Biochemist: The target is a bacterial transcriptional regulator: MKARIGIASEELVRKYILDISGGKIKHVEGMPNIWFTSLTELSQVLTNDNIKLLNMLSHERSNSVVKLAEITDRSVEELSISIEKLTSKGFVRIEICGNEERLTAIYTSFEFLVGKELETIL

The starting minibinder is: SEFRRLVARAQELLREYRREYGEEFERKGTPGERKEQDELVEAVAAFLERLAGTDPEDVDEDEYENLKNIISLLEQLLREKRERQ

Co-folded model of the target and the binder:
Amino acid sequence: MKARIGIASEELVRKYILDISGGKIKHVEGMPNIWFTSLTELSQVLTNDNIKLLNMLSHERSNSVVKLAEITDRSVEELSISIEKLTSKGFVRIEICGNEERLTAIYTSFEFLVGKELETIL
Amino acid sequence: SEFRRLVARAQELLREYRREYGEEFERKGTPGERKEQDELVEAVAAFLERLAGTDPEDVDEDEYENLKNIISLLEQLLREKRERQ
Repeated sequence: MKARIGIASEELVRKYILDISGGKIKHVEGMPNIWFTSLTELSQVLTNDNIKLLNMLSHERSNSVVKLAEITDRSVEELSISIEKLTSKGFVRIEICGNEERLTAIYTSFEFLVGKELETIL
Repeated sequence: SEFRRLVARAQELLREYRREYGEEFERKGTPGERKEQDELVEAVAAFLERLAGTDPEDVDEDEYENLKNIISLLEQLLREKRERQ
């Protein structure tokens, strides 16, 4: 499933909130469903390593953080930080099934919308 | 209903936004930035009050999606503010 990622400064995000609440824009197909306020923030979340994690999770449904650490030869601590970031932004869902956690990748492909492209859609 | 839960969620987010960003804009915002902040809070509050008074069966798809978008955008602003702390 494809994430539509909007990249807009906090000031621009406030403008969108104001315009939507005031009725100046209506919902349109293609509007972003995940937001970052900067490319710096985006780069900290969608690193090459994290994109590989999303791809692994999309092919392997029963993965835990411990199993991912084993497969990727990374520490559980490092992976937990990455998974927390991905989860907080809506790329990963954590489910508790009995005594085990299950990680699910919600999005594995991405469309980025910035600048005037966002203004065209909105 | 899910609609009413989303309205309540958005009202909570607006209160958190007003509190957390209000302090920042009072401390270091220009008068224009503070005015724009007040206008945003007022507009969102009016939007949410209108939706709270609307029968869920009468809410059109665009307004439902607009409510979800406002929630997502407010969550992003709050996340950004809290990560700076």

Structural biologist: All structures and binding effects here are computed predictions, not measurements.

Biochemist: The first round changes the binder's E to Q at position 33, on helix 2, which has no lasting target contact. How does binding change?

Structural biologist: Predicted binding stays about the same. Glutamine makes no lasting contact either, and the starting design remains the running best.

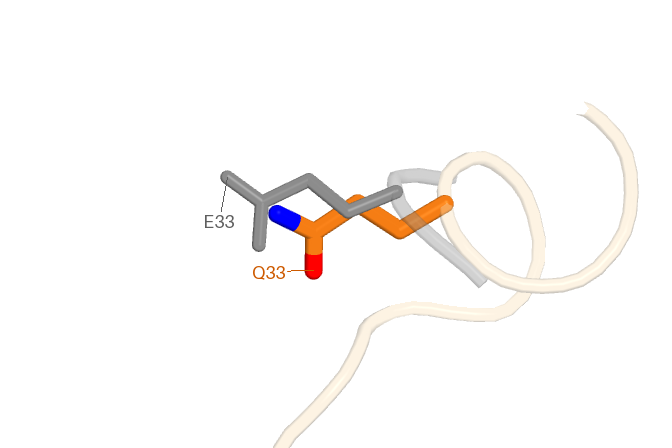
E to Q at position 33, old side chain gray and new orange, with target residues, otherwise blue, too distant to appear. Only one of the repeated predictions is pictured each time, with dashes for its possible hydrogen bonds; the text goes by what most predictions agree on, which may be fewer bonds.

Biochemist: Would A to Y at position 43, where alanine grazes target L18 and S21, make any difference?

Structural biologist: Essentially none is predicted. Tyrosine rests against target L18 and G22 without evident benefit, so alanine stays.

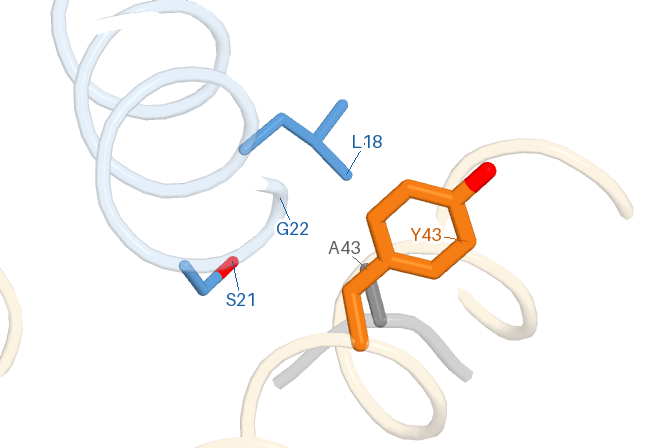
A to Y at position 43, with target L18, S21 and G22.

Biochemist: Next come E to R at position 39, N to Q at 69 and I to V at 70. Position 39 grazes target L18; on helix 3, 69 touches target M31, and 70 touches I20 and S21. True or false: binding changes very little.

Structural biologist: False; predicted binding improves, making this the running best. Binder Q69 contacts target I20, V28 and M31 and hydrogen-bonds to P32's backbone. The arginine still grazes target L18, and the valine keeps I20. Glutamine's longer reach may help, but this round doesn't isolate it.

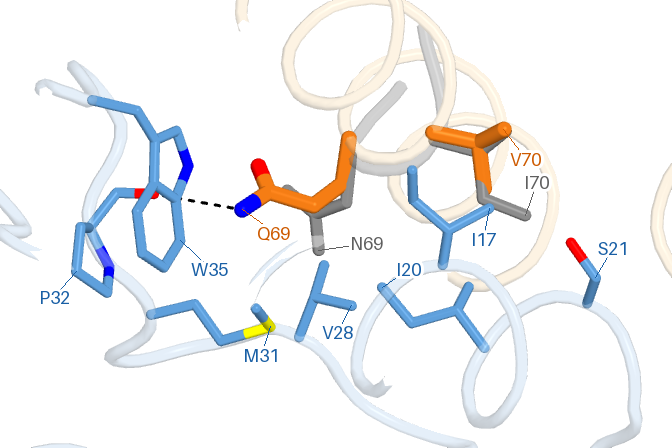
N to Q at position 69 and I to V at 70, with target I20, M31 and P32.

Biochemist: Are Q to V at position 69, E to P at 80 and E to R at 83 likely to hurt? The glutamine makes that backbone bond; both glutamates sit near target E41, and 80 touches target T37.

Structural biologist: Yes, predicted binding weakens, so none is kept. Valine loses the bond, proline loses steady contact, and arginine only brushes target E84. Proline may also distort helix 3.

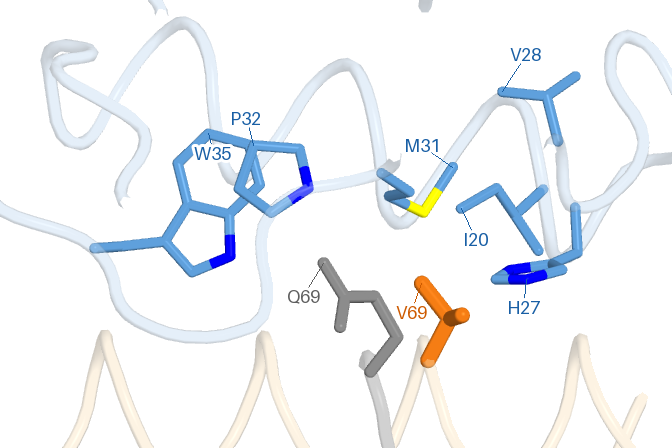
Q to V at position 69, with target I20, M31 and P32.

Biochemist: Explain how S to R at position 72 changes binding. The serine just brushes target N33 and W35.

Structural biologist: It boosts predicted binding and joins the running best. Arginine lies against target N33 and hydrogen-bonds to its backbone, while binder Q69 gains a bond to target W35. The long side chain probably helps secure this loop.

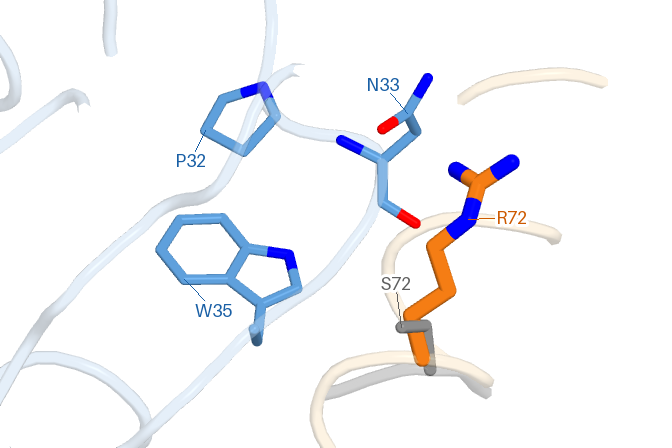
S to R at position 72, with target P32, N33 and W35.

Biochemist: Would R to K at position 39, N to I at 66 and V to F at 70 alter binding? Position 39 grazes target L18, the others touch target I20, and 66 bonds to target H27's backbone.

Structural biologist: Yes, predicted binding is far weaker, and all are dropped. Lysine meets target L18, isoleucine shifts to V28 without the backbone bond, and phenylalanine contacts I17 and I20. Its bulk may displace helix 3, since binder Q69 and R72 also lose bonds.

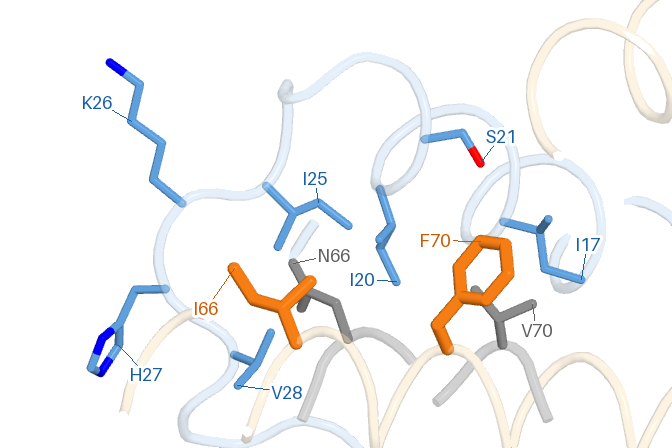
N to I at position 66 and V to F at 70, with target I17, I20, H27 and V28.

Biochemist: Binder Q69 bonds to target W35 and P32's backbone. True or false: Q to L at position 69 matters little.

Structural biologist: False; modelled binding deteriorates sharply, so glutamine stays. Leucine touches target I20 and M31 but cannot make those hydrogen bonds, and binder R72 loses target N33. Hydrophobic contact apparently cannot replace this polar network.

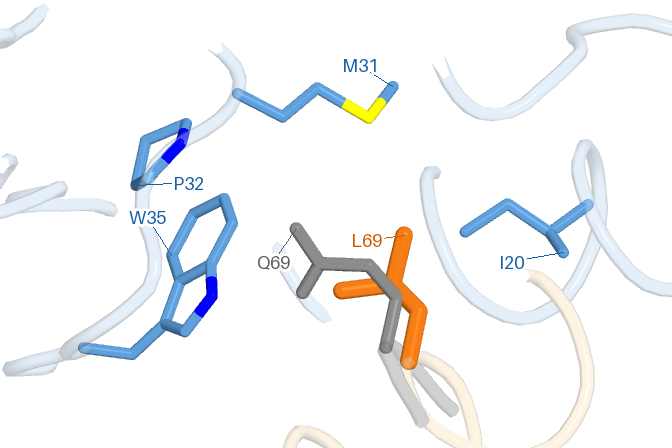
Q to L at position 69, with target I20, M31, P32 and W35.

Biochemist: Are E to N at position 65, R to K at 72 and L to S at 73 likely to hurt? Position 65 touches target H27, 72 holds N33, and 73 nestles among V13, Y16, I17 and W35.

Structural biologist: Yes, the predicted loss is large, and none is kept. Asparagine and lysine make no steady contact, while serine retains only target I17. Stripping that hydrophobic patch plausibly contributes.

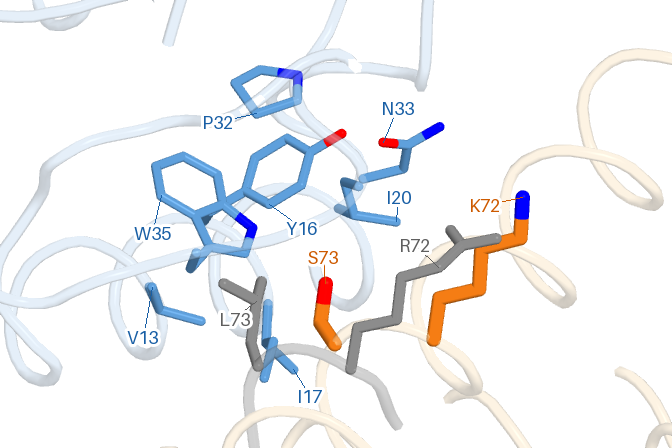
L to S at position 73 and R to K at 72, with target V13, Y16, I17, N33 and W35.

Biochemist: Explain the effect of Q to L at position 69, Q to Y at 76 and E to Y at 80. Their hydrogen bonds to the target run from 69 to P32 and W35, from 76 to T37, E41 and K89, and from 80 to T37.

Structural biologist: They greatly erode predicted binding and are dropped. Both tyrosines lie against target T37 and its surroundings, but of these positions only 76 still bonds, to T37's backbone. Leucine at 69 is very costly alone, so the tyrosines' share is unclear.

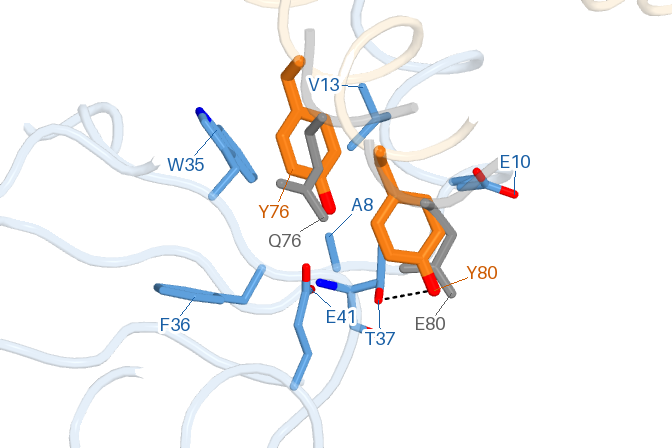
Q to Y at position 76 and E to Y at 80, with target E10, W35, T37 and E41.

Biochemist: Would F to L at position 47, R to Q at 72 and L to W at 77 change binding? Position 47 touches target S21, 72 holds N33, and 77 contacts E10, V13, R14 and I17.

Structural biologist: Yes, expected binding is far weaker, so the running best stands. Leucine keeps target S21, glutamine touches N33 without bonding, and tryptophan merely skims V13 and I17. It may be too large to fit there.

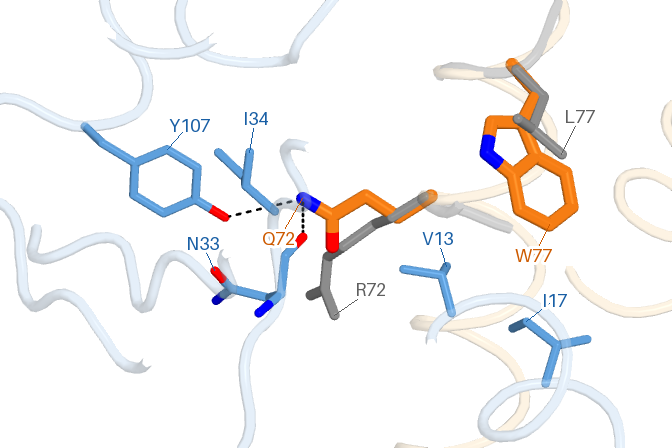
L to W at position 77 and R to Q at 72, with the old binder overlaid on the new pose beside target V13, I17 and N33.

Biochemist: True or false: E to R at position 65, which touches target H27, changes little.

Structural biologist: True, as predicted here, so glutamate stays. Arginine forms a salt bridge with target E29, perhaps just trading one peripheral contact for another.

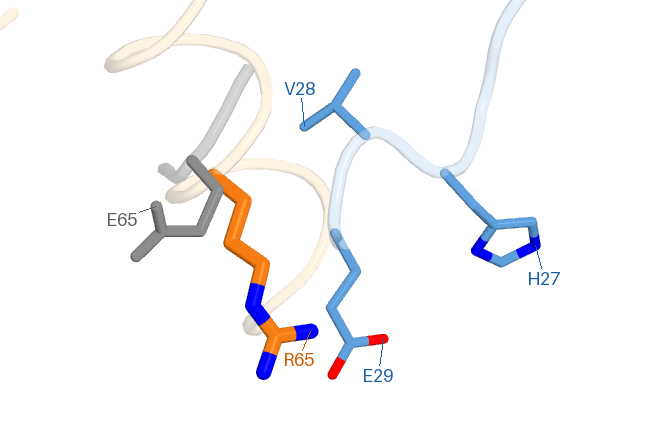
E to R at position 65, with target H27, V28 and E29.

Biochemist: Is L to D at position 40, which rests against target R14 and I17, likely to hurt?

Structural biologist: No, predicted binding stays about level, though leucine is retained. Aspartate touches target L18, while binder V44 picks up target I17, possibly compensating.

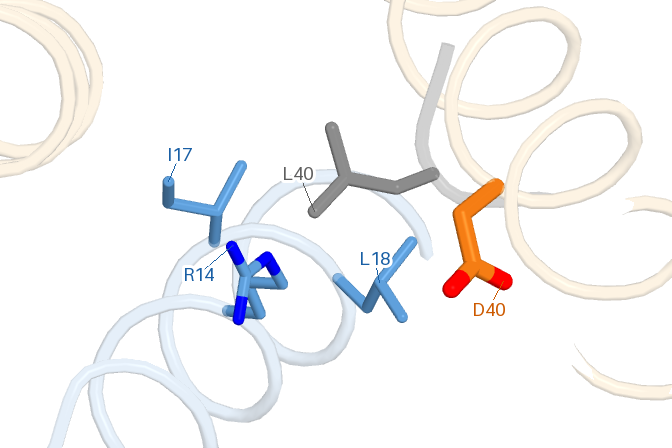
L to D at position 40, with target R14, I17 and L18.

Biochemist: How does L to M at position 73, amid target V13, Y16, I17 and W35, change binding?

Structural biologist: It leaves predicted binding much as is and isn't adopted. Methionine keeps those contacts and adds target I20, suggesting that another flexible hydrophobic side chain serves equally.

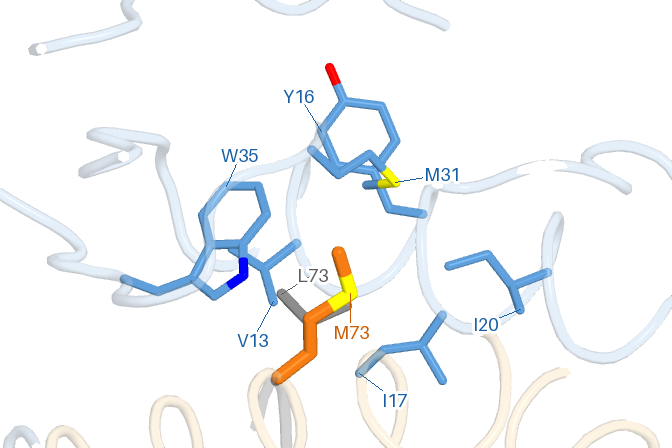
L to M at position 73, with target V13, Y16, I17, I20 and W35.

Biochemist: On helix 1, binder Y17 hydrogen-bonds to target R14. Would Y to L at position 17 make a difference?

Structural biologist: Essentially none is predicted, and tyrosine stays. Leucine has no steady contact, but binder Q37 now bonds to target R14, which may cover the loss.

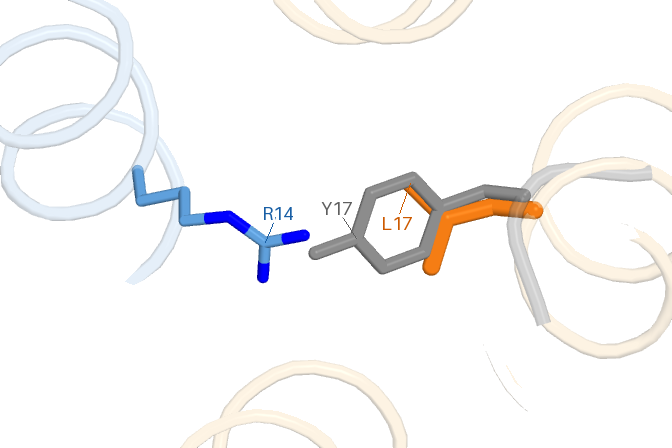
Y to L at position 17, with target R14.

Biochemist: Take L to D at position 40, L to Y at 73 and L to H at 77. All these leucines touch target I17 and nearby residues. True or false: binding changes little.

Structural biologist: False; predicted binding deteriorates greatly, and none is kept. No reliable bound arrangement emerges, so contacts cannot explain the result.

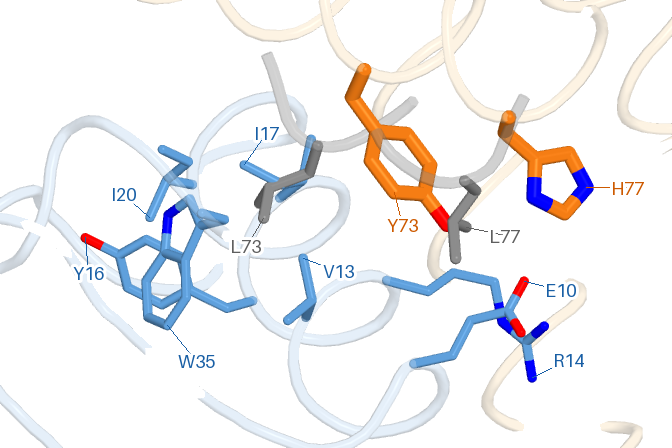
L to Y at position 73 and L to H at 77, with target V13, R14, I17 and W35.

Biochemist: Are A to F at position 43, F to M at 47 and L to H at 77 likely to hurt? Position 43 grazes target L18 and S21, 47 touches S21, and 77 contacts E10, V13, R14 and I17.

Structural biologist: Yes, predicted binding falls steeply, so all are dropped. Phenylalanine reaches target L18 and G22, methionine keeps S21, and histidine loses I17. Binder Y21 and F25 also lose target R14. Polar histidine may suit this patch poorly, though it isn't tested alone.

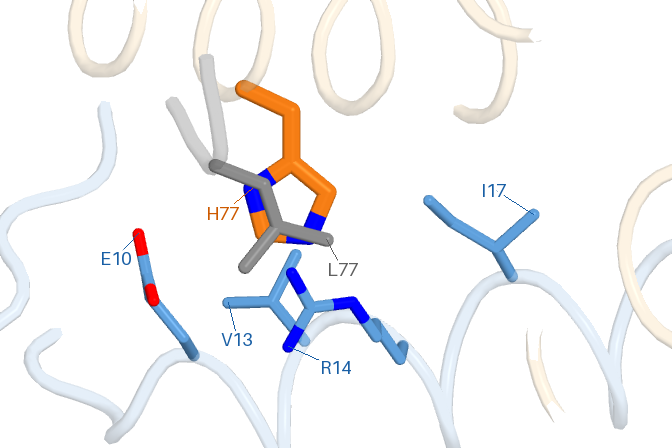
L to H at position 77, with target E10, V13, R14 and I17.

Biochemist: Explain the effect of R to E at position 39, Q to N at 69 and R to S at 72. Position 39 grazes target L18, 69 bonds to P32 and W35, and 72 holds N33.

Structural biologist: These reversions greatly erode predicted binding and are dropped. Glutamate still grazes target L18, asparagine touches only M31, and serine bonds to N33's backbone without lying against it. Shorter side chains probably engage the loop less fully.

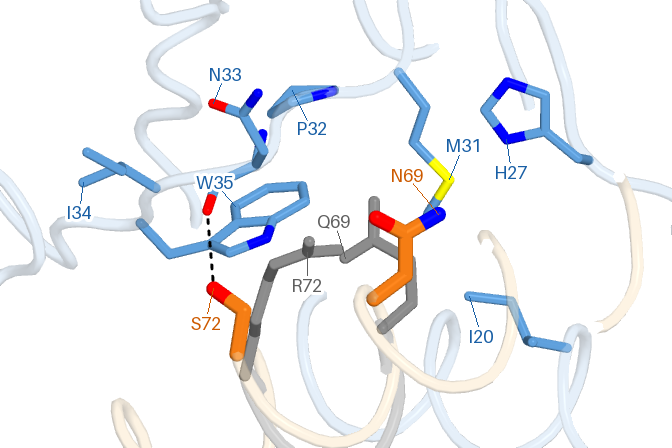
Q to N at position 69 and R to S at 72, with target M31, P32, N33 and W35.

Biochemist: Which design is best overall?

Structural biologist: The one carrying R39, Q69, V70 and R72, confidently modelled and predicted to bind far better than the start: SEFRRLVARAQELLREYRREYGEEFERKGTPGERKEQDRLVEAVAAFLERLAGTDPEDVDEDEYENLKQVIRLLEQLLREKRERQ

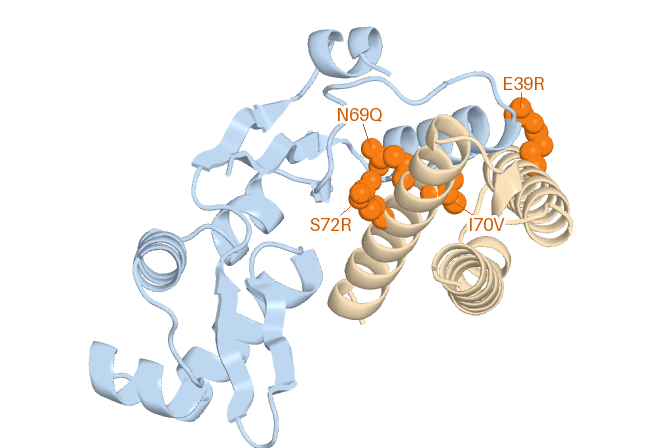
The final complex, target pale blue and binder pale orange, with side chains that differ from the start as orange spheres.

Biochemist: What does this target want from a binder?

Structural biologist: The predictions favor an interface carried by helix 3, with long hydrogen-bonding side chains: glutamine at 69 for target P32 and W35, and arginine at 72 for target N33. Against the target's hydrophobic V13 and I17, they favor leucine or methionine at 73 and leucine at 77. Binder N66, V70, Q76 and E80 also seem worth keeping, though they, like L77, change only in combinations.

Binder positions 17, 33, 40, 43 and 65 tolerate the single substitutions tried. The predictions argue against leucine at 69 and, less certainly, against a bulky ring at 70, serine or tyrosine at 73, histidine or tryptophan at 77, and proline within helix 3.